# Shaping a nanobody against RecX

The target is the regulatory protein RecX from Enterobacterales.

Target sequence: VTQNYGQAQRIRSELMQKGVDKERILAAFENSEIDWCQLAKEVAQRKFSETLPVEWKEKAKVQRYLLYRGFFQEEIQSIYTDSVE

Starting nanobody, numbered sequentially rather than by an antibody scheme: QVQLQESGGGLVQAGGSLRLSCAVSGIIFSLSIMYWYRQAPGKQRELVAIIVTEDNPTYADSAKGRFTISRDNTKNTVYLQMDNLKPEDTAVYYCNADFDDVEYWGQGTQVTVSS

Structure prediction before any mutation:
Amino acid sequence: VTQNYGQAQRIRSELMQKGVDKERILAAFENSEIDWCQLAKEVAQRKFSETLPVEWKEKAKVQRYLLYRGFFQEEIQSIYTDSVE
Amino acid sequence: QVQLQESGGGLVQAGGSLRLSCAVSGIIFSLSIMYWYRQAPGKQRELVAIIVTEDNPTYADSAKGRFTISRDNTKNTVYLQMDNLKPEDTAVYYCNADFDDVEYWGQGTQVTVSS
Repeated sequence: VTQNYGQAQRIRSELMQKGVDKERILAAFENSEIDWCQLAKEVAQRKFSETLPVEWKEKAKVQRYLLYRGFFQEEIQSIYTDSVE
Repeated sequence: QVQLQESGGGLVQAGGSLRLSCAVSGIIFSLSIMYWYRQAPGKQRELVAIIVTEDNPTYADSAKGRFTISRDNTKNTVYLQMDNLKPEDTAVYYCNADFDDVEYWGQGTQVTVSS
């Protein structure tokens, strides 16, 4: 059920590591039905916990993990937007 | 081997500015979390600033508005611009990297702010 998302995530991570610019990556996935912001949250919750860390050092580790997994900064930031800054 | 080398410390009068640099080798710098810490005499080491990406720095309350952390992934270097320095900013400043859940430390650079 989630296999299409896992494959797309892996491809996006590889493109980012090869230095493909963000606009070209986004265009490659513009017809996909993937909610990258929601996927980022789910990936983080599986790795860390359902209740994501809020301490600023632990939040940085979550953000680094998602960056490594092929998410963009705005998608990563969105996993915490339901919290007070 | 992993190396973190701080530079840019020194003596400055209150109200002045310094820019610290930390050159990093031996890790994939773009995938590291970079930190600046400081330790004043007789005090515990404290976290001053964090940077995960170029776009999202975070600061301790004591540093907000006066200090700016930045990074240049093409030079494997993290910076701390310190403006409007005060005597209470006097400390050894340490660069710290977290790569793959292993932390690496530099040897520190002394910052002394005189009145």

All structures and binding effects described here are computed predictions, and none has been measured.

## The binder's loops around target R64

Relative to the starting design, our first running best, I33F+V52F+T53K is predicted to disfavor complex formation. Binder I33 in CDR1 originally rests against target A60, K61 and R64. In CDR2, V52 meets target A60, Q63 and R64, while T53 grazes target L67. The candidate cannot be placed reliably on RecX. Two added rings could crowd this helical surface, but the three mutations are not separable here, and all are dropped.

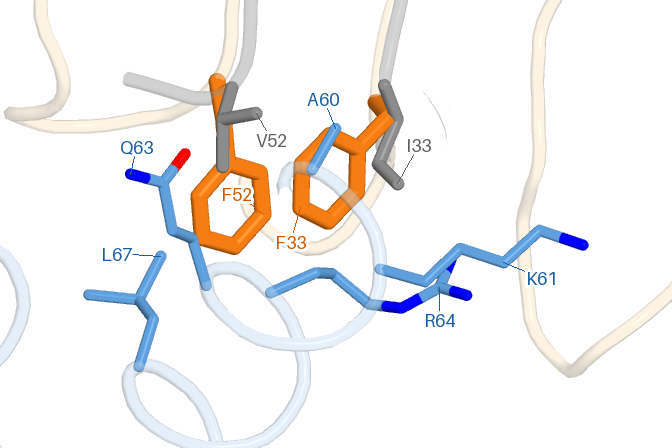
I33F+V52F laid onto the earlier pose, with old side chains gray, new ones orange, and target A60, K61, Q63, R64 and L67 blue. Only one of the repeated predictions is pictured each time, with dashes for its possible hydrogen bonds; the text goes by what most predictions agree on, which may be fewer bonds.

The Y59W+D100F variant is expected to bind about as strongly as the running best. Binder position 59 only brushes target W56 with either ring. In CDR3, F100 lies against target R64 and Y68, where the aspartate hardly reached R64. The added contact brings no evident benefit, so neither mutation is kept.

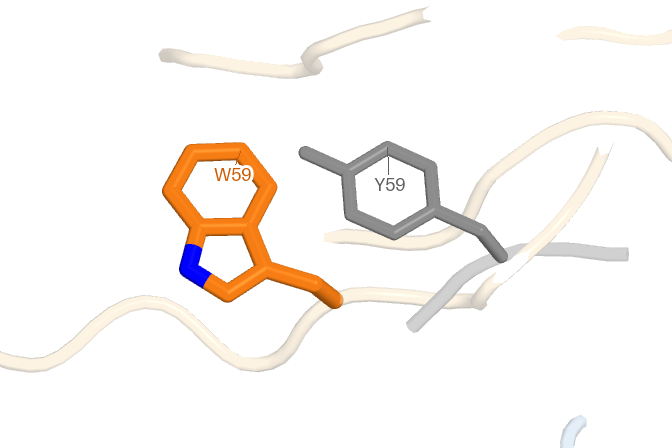
Y59W, with the old binder laid onto the new pose and no target residue close enough to draw.

For V52I+D55G, the predicted effect on binding is neutral. Binder I52 covers the same target residues as valine, A60, Q63 and R64, so there appears to be room for one more carbon. Binder G55 forms a backbone hydrogen bond to target Q73, which D55 only skimmed. The starting design stays.

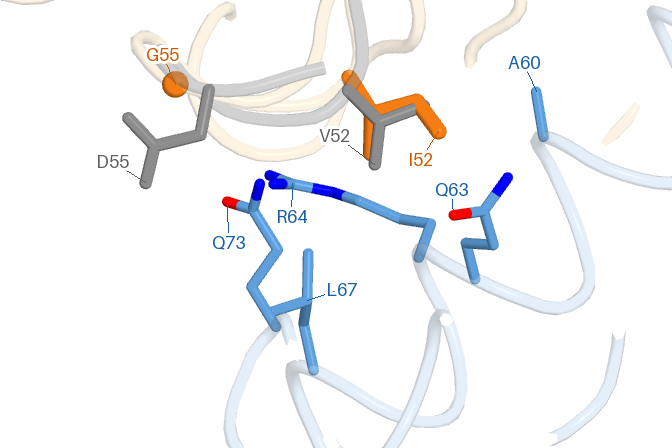
V52I+D55G beside target A60, Q63, R64, L67 and Q73.

With S30R, the modelled binder may well bind just as before. Neither serine nor arginine at this CDR1 position makes a lasting contact with the target, and the candidate is set aside.

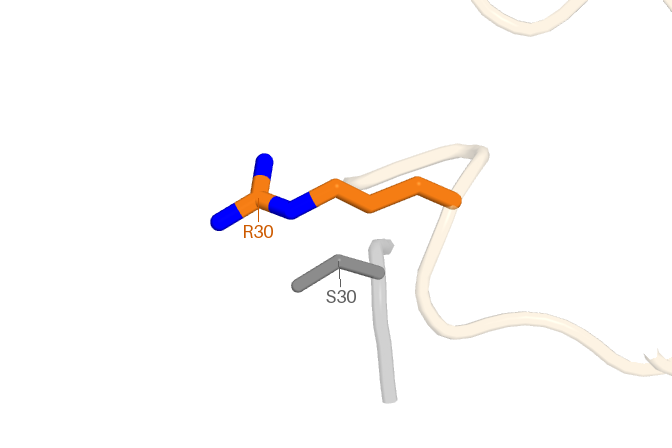
S30R, with no target residue near enough to be drawn.

Relative to the running best, I33F alone is predicted to disfavor complex formation. The isoleucine fits against target A60, K61 and R64, whereas the phenylalanine variant has no dependable pose and is dropped. Limited space is a reasonable inference. This mutation could account for the first candidate's result, though that does not clear V52F or T53K.

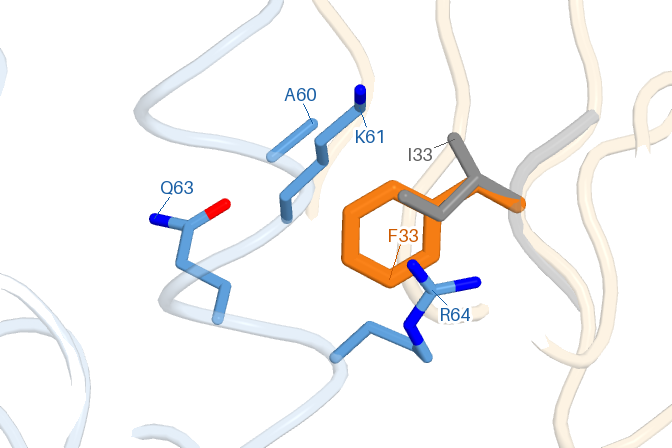
I33F laid onto the earlier pose, near target A60, K61, Q63 and R64.

It seems from the prediction that the D100T variant binds about as strongly as the running best. Threonine, like aspartate, makes only glancing contact with target R64, suggesting that the negative charge at binder position 100 contributes little. The mutation is not retained.

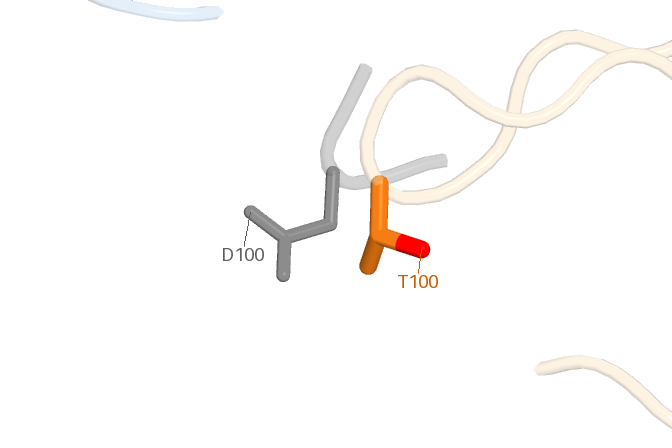
D100T, with no target residue within drawing distance.

## Facing the target helix from W56 to R64

For D98P, the computed effect on binding is unfavorable. Binder D98 holds target R64 through a salt bridge and a backbone hydrogen bond, and with proline no convincing complex emerges. Proline lacks both the charge and a backbone NH, and it restricts loop shape. Any of these could matter, and the mutation is rejected.

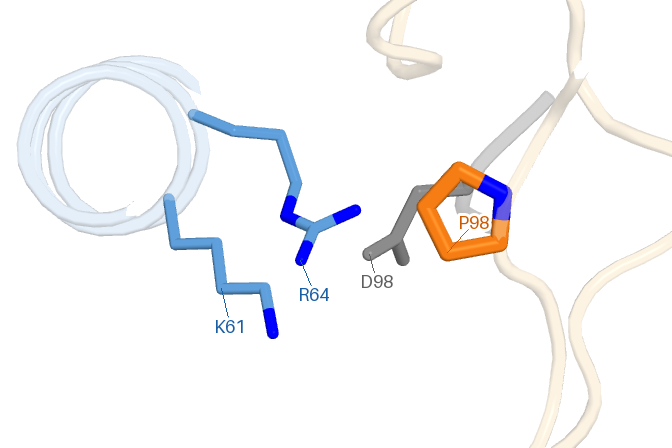
D98P laid onto the earlier pose, beside target K61 and R64.

With I33D+D101N, the binder is expected to bind less avidly. One mutation puts a charge where binder I33 made nonpolar contact with target A60, K61 and R64. The other removes the charge behind binder D101's salt bridge to target R64. The pose becomes uncertain, either change could be responsible, and both are discarded.

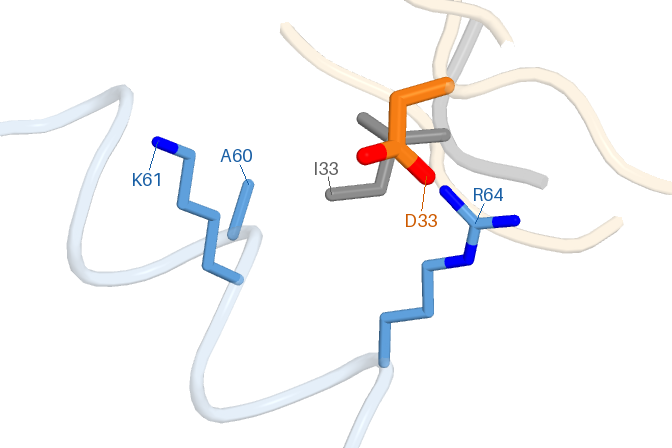
I33D beside target A60, K61 and R64.

Relative to the running best, Y35F seems to leave predicted complex formation unaffected. Both rings lean on target K57, so the binder's tyrosine hydroxyl appears dispensable in this pose. With nothing gained, Y35 stays.

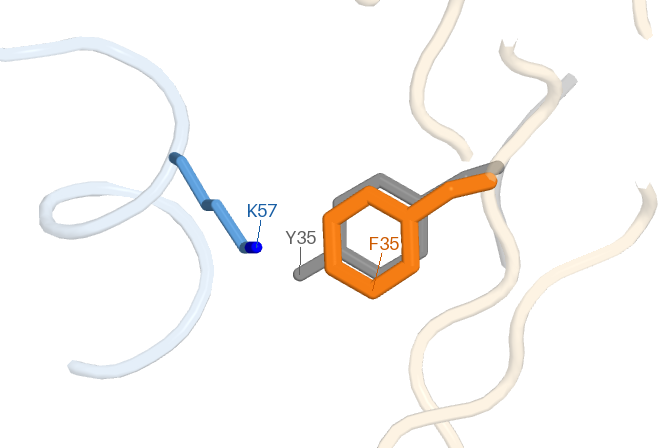
Y35F next to target K57.

The I50E variant is predicted to bind less strongly than the running best. Binder I50 in CDR2 sits against target W56 and K57, and the glutamate variant finds no well-defined placement. A nearby lysine might seem to invite an acid, but nonpolar packing against the tryptophan and the lysine's carbon chain probably matters more. I50 remains.

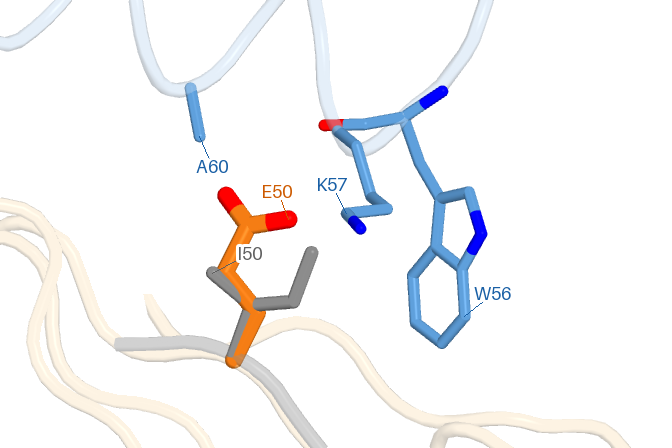
I50E laid onto the earlier pose, near target W56, K57 and A60.

For D98Y+D100G, the predicted effect on binding is favorable. Binder position 98 gives up its salt bridge and backbone hydrogen bond to target R64 and sets a ring against target K61, while G100 has no stable contact. Elsewhere, binder Y35 gains a hydrogen bond to the backbone of target K57, binder I50 reaches target A60, and binder D101 forms a salt bridge with target K47. Glycine's flexibility may help CDR3 accommodate the ring, although this candidate cannot divide the credit. Both mutations enter the running best.

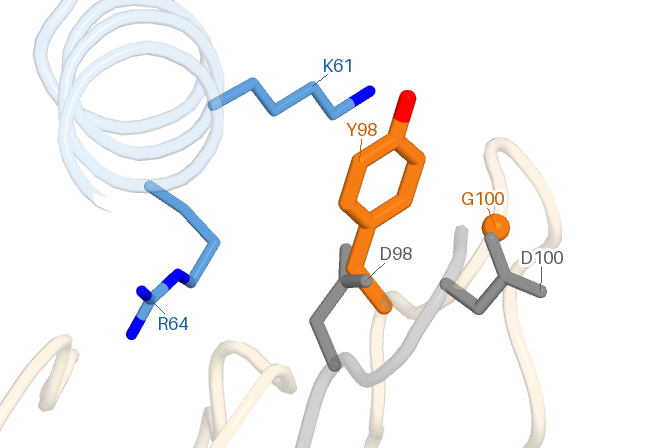
D98Y+D100G beside target K61 and R64.

## The CDR1 and CDR3 sides of the interface

With S30R on this new background, the modelled binder may well bind more avidly. Binder residue 30 only grazes target R64 before and after, so its own contacts do not explain the result. Binder N56 and T58 gain hydrogen bonds to target Q63 and W56, respectively, while binder Y35 loses its bond to the target K57 backbone. R30 is carried forward. The same mutation made no difference earlier, which shows how an effect can depend on the surrounding sequence.

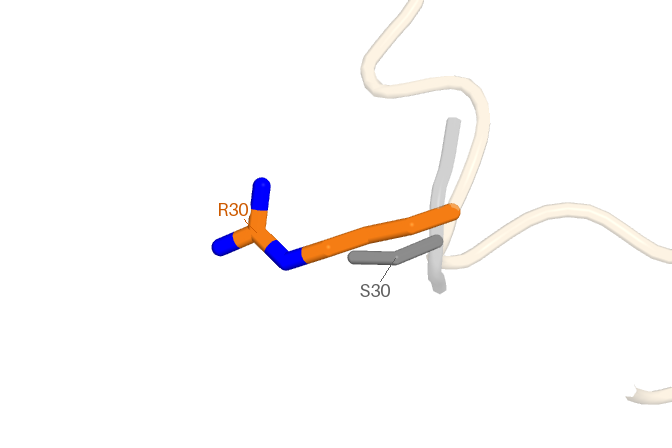
S30R, with no target residue close enough to appear.

Relative to the running best, Y98D is predicted to disfavor complex formation strongly. Binder residue 98 leaves target K61 and recovers its salt bridge and backbone hydrogen bond to target R64. The pose shifts, binder D101 also pairs with that arginine, and binder T58 loses its hydrogen bond to target W56. This reversal isolates position 98: here tyrosine is favored over aspartate despite the salt bridges, perhaps because it supports a better overall placement. Y98 stays.

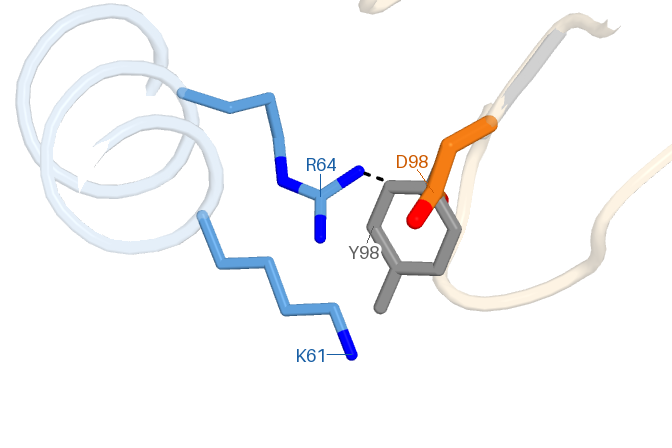
Y98D near target K61 and R64, with the old binder laid onto the new pose.

It seems from the prediction that the I33A+M34L variant binds more strongly than the running best. Binder A33 keeps contact with target R64 but lets go of A60 and K61, and binder residue 34 has no persistent target contact in either form. The pose shifts, bringing binder I28 against target Q17 and binder L31 against target M16, whose backbone gains a hydrogen bond from binder R30. In exchange, binder Y35 and Y37 release target K57, and binder T58 loses its hydrogen bond to target W56. A smaller residue 33 may let CDR1 settle differently, consistent with the phenylalanine result, but L34 could also contribute. Both are adopted.

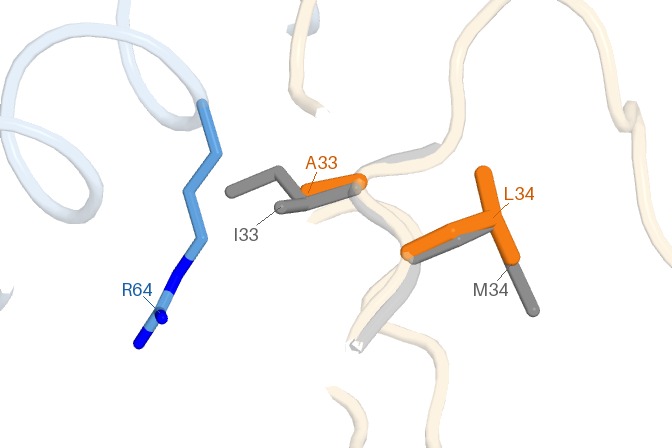
I33A+M34L near target R64, with the old binder laid onto the new pose.

## CDR2 near target Q73 and CDR1 near target M16

For V52N+D55N+Y98D, the computed effect on binding is highly unfavorable. In the running best, V52 nestles against target A60, Q63 and R64, D55 touches and hydrogen bonds to target Q73, and Y98 now rests on target R64. The candidate yields no trustworthy pose and is dropped. Y98D was already very costly alone, so we cannot assign blame to either asparagine.

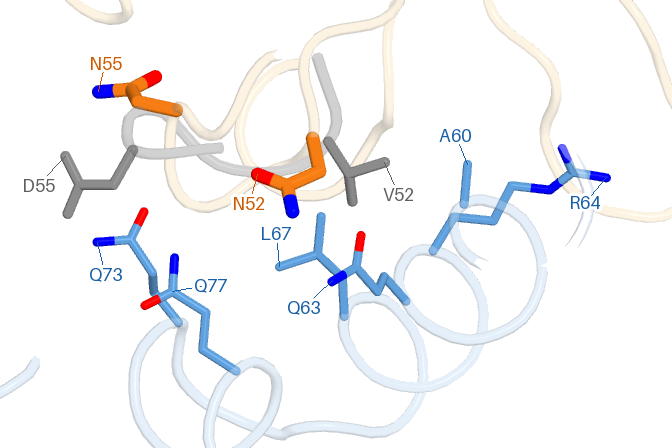
V52N+D55N laid onto the earlier pose, near target A60, Q63, R64, L67, Q73 and Q77.

With L31M+V52I, the binder is expected to bind much as before. Binder M31 keeps leucine's contacts with target M16 and Q17 and trades target L67 for Y68, while binder I52 adds L67 to valine's contacts. Binder R30 gains packing against target M16 and G19 and a hydrogen bond to the target V20 backbone. Extra contacts again bring no clear advantage, and the running best is unchanged.

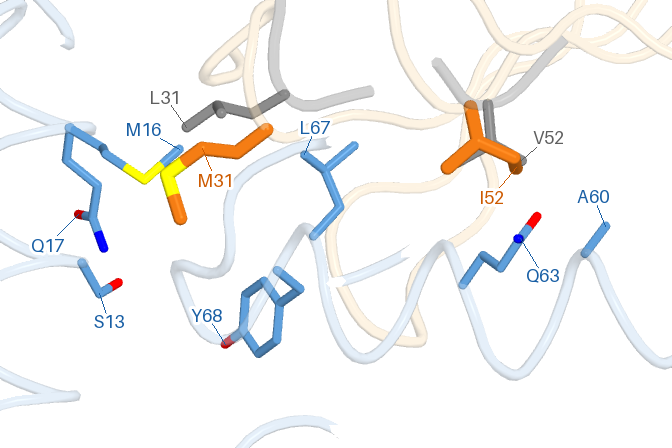
L31M+V52I among target S13, M16, Q17, A60, Q63, L67 and Y68.

Relative to the running best, L31S+T58V is predicted to disfavor complex formation sharply. Binder L31 spans target M16, Q17 and L67, and binder T58 lies against target W56. The variant has no reliable placement and is discarded. Serine is probably too small and polar to replace leucine, while valine keeps threonine's shape without its hydroxyl, but neither change is tested alone.

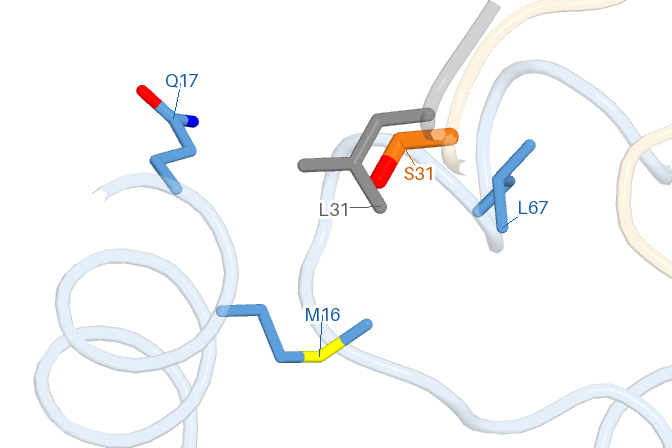
L31S laid onto the earlier pose, beside target M16, Q17 and L67.

The L31M+V52I+P57A variant is predicted to bind more strongly than the running best. Again binder M31 exchanges target L67 for Y68, and binder I52 picks up L67. Binder N56 takes over from D55 in touching and hydrogen bonding to target Q73. Since L31M+V52I was neutral, P57A makes the difference in this combination, although binder position 57 has no steady contact either way. Removing the proline may let CDR2 adjust its backbone. All three mutations are kept.

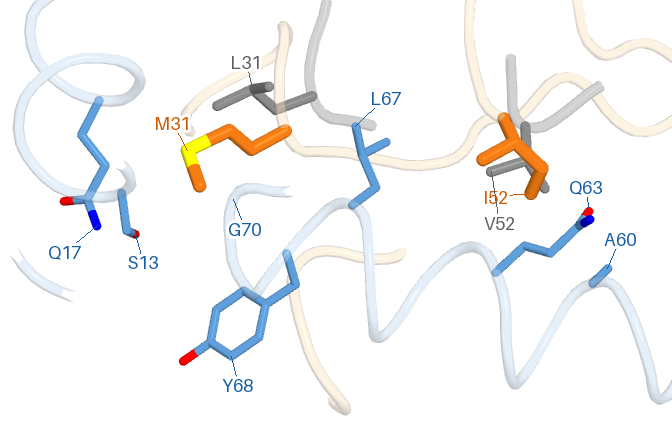
L31M+V52I among target S13, Q17, A60, Q63, L67, Y68 and G70.

For I28G+R30H+I52D, the predicted effect on binding is severely unfavorable. Glycine removes the binder side chain that met target Q17. Histidine replaces an arginine that touched target G19 and hydrogen bonded to the backbone of target M16 and Q17. Aspartate brings charge to the packing against target A60, Q63, R64 and L67. No credible pose results, the individual costs are unknown, and the candidate is rejected.

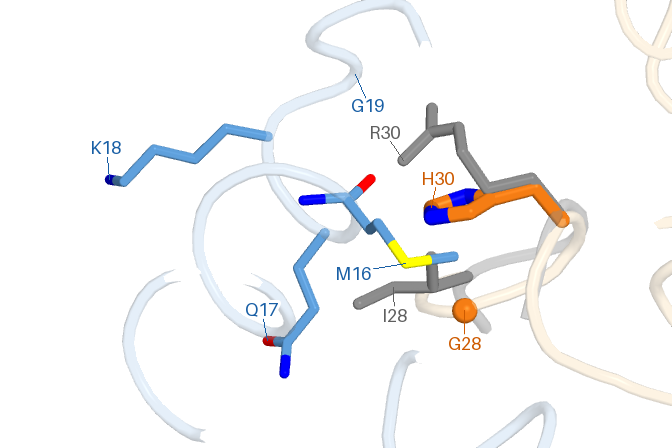
I28G+R30H laid onto the earlier pose, near target M16, Q17, K18 and G19.

## The whole interface

The overall best design carries S30R+L31M+I33A+M34L+V52I+P57A+D98Y+D100G. It has a confidently modelled interface and is predicted to bind far better than the starting nanobody.

Final sequence: QVQLQESGGGLVQAGGSLRLSCAVSGIIFRMSALYWYRQAPGKQRELVAIIITEDNATYADSAKGRFTISRDNTKNTVYLQMDNLKPEDTAVYYCNAYFGDVEYWGQGTQVTVSS

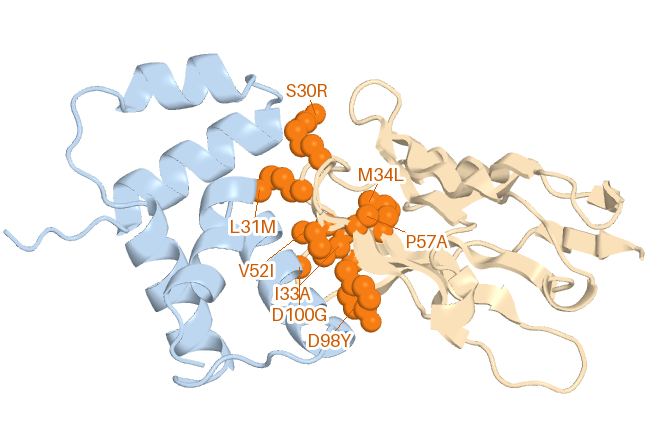
The final complex, with the target pale blue, the binder pale orange and side chains that differ from the start as orange spheres.

The predictions favor largely nonpolar packing along the target helix from W56 to Y68. Binder L47, I50, T58 and A60 gather around target W56, and binder F99 meets target Y68. A branched aliphatic residue, valine or isoleucine, suits binder position 52. Around target R64, the favored arrangement has tyrosine at binder position 98, a small A33 accompanied by L34, and a hydrogen bond from binder Y35.

At target M16 and Q17, the predictions favor hydrophobic residues at binder positions 28 and 31, with binder R30 bonding to the target backbone. Polar binder T53 and N56 engage target Q73, N56 also bonds to target Q63, and acidic binder D101 pairs with target K47. Alongside binder M31 and I52, alanine is preferred to proline at binder position 57.

The predictions argue against a bulky ring at binder position 33, glutamate at 50, and proline or a return to aspartate at 98. Polar replacements at 31 and 52 also look risky, though they appear only in combinations. Although this target surface is rich in lysine and arginine, the predictions favor side chains that fit against it over added negative charge.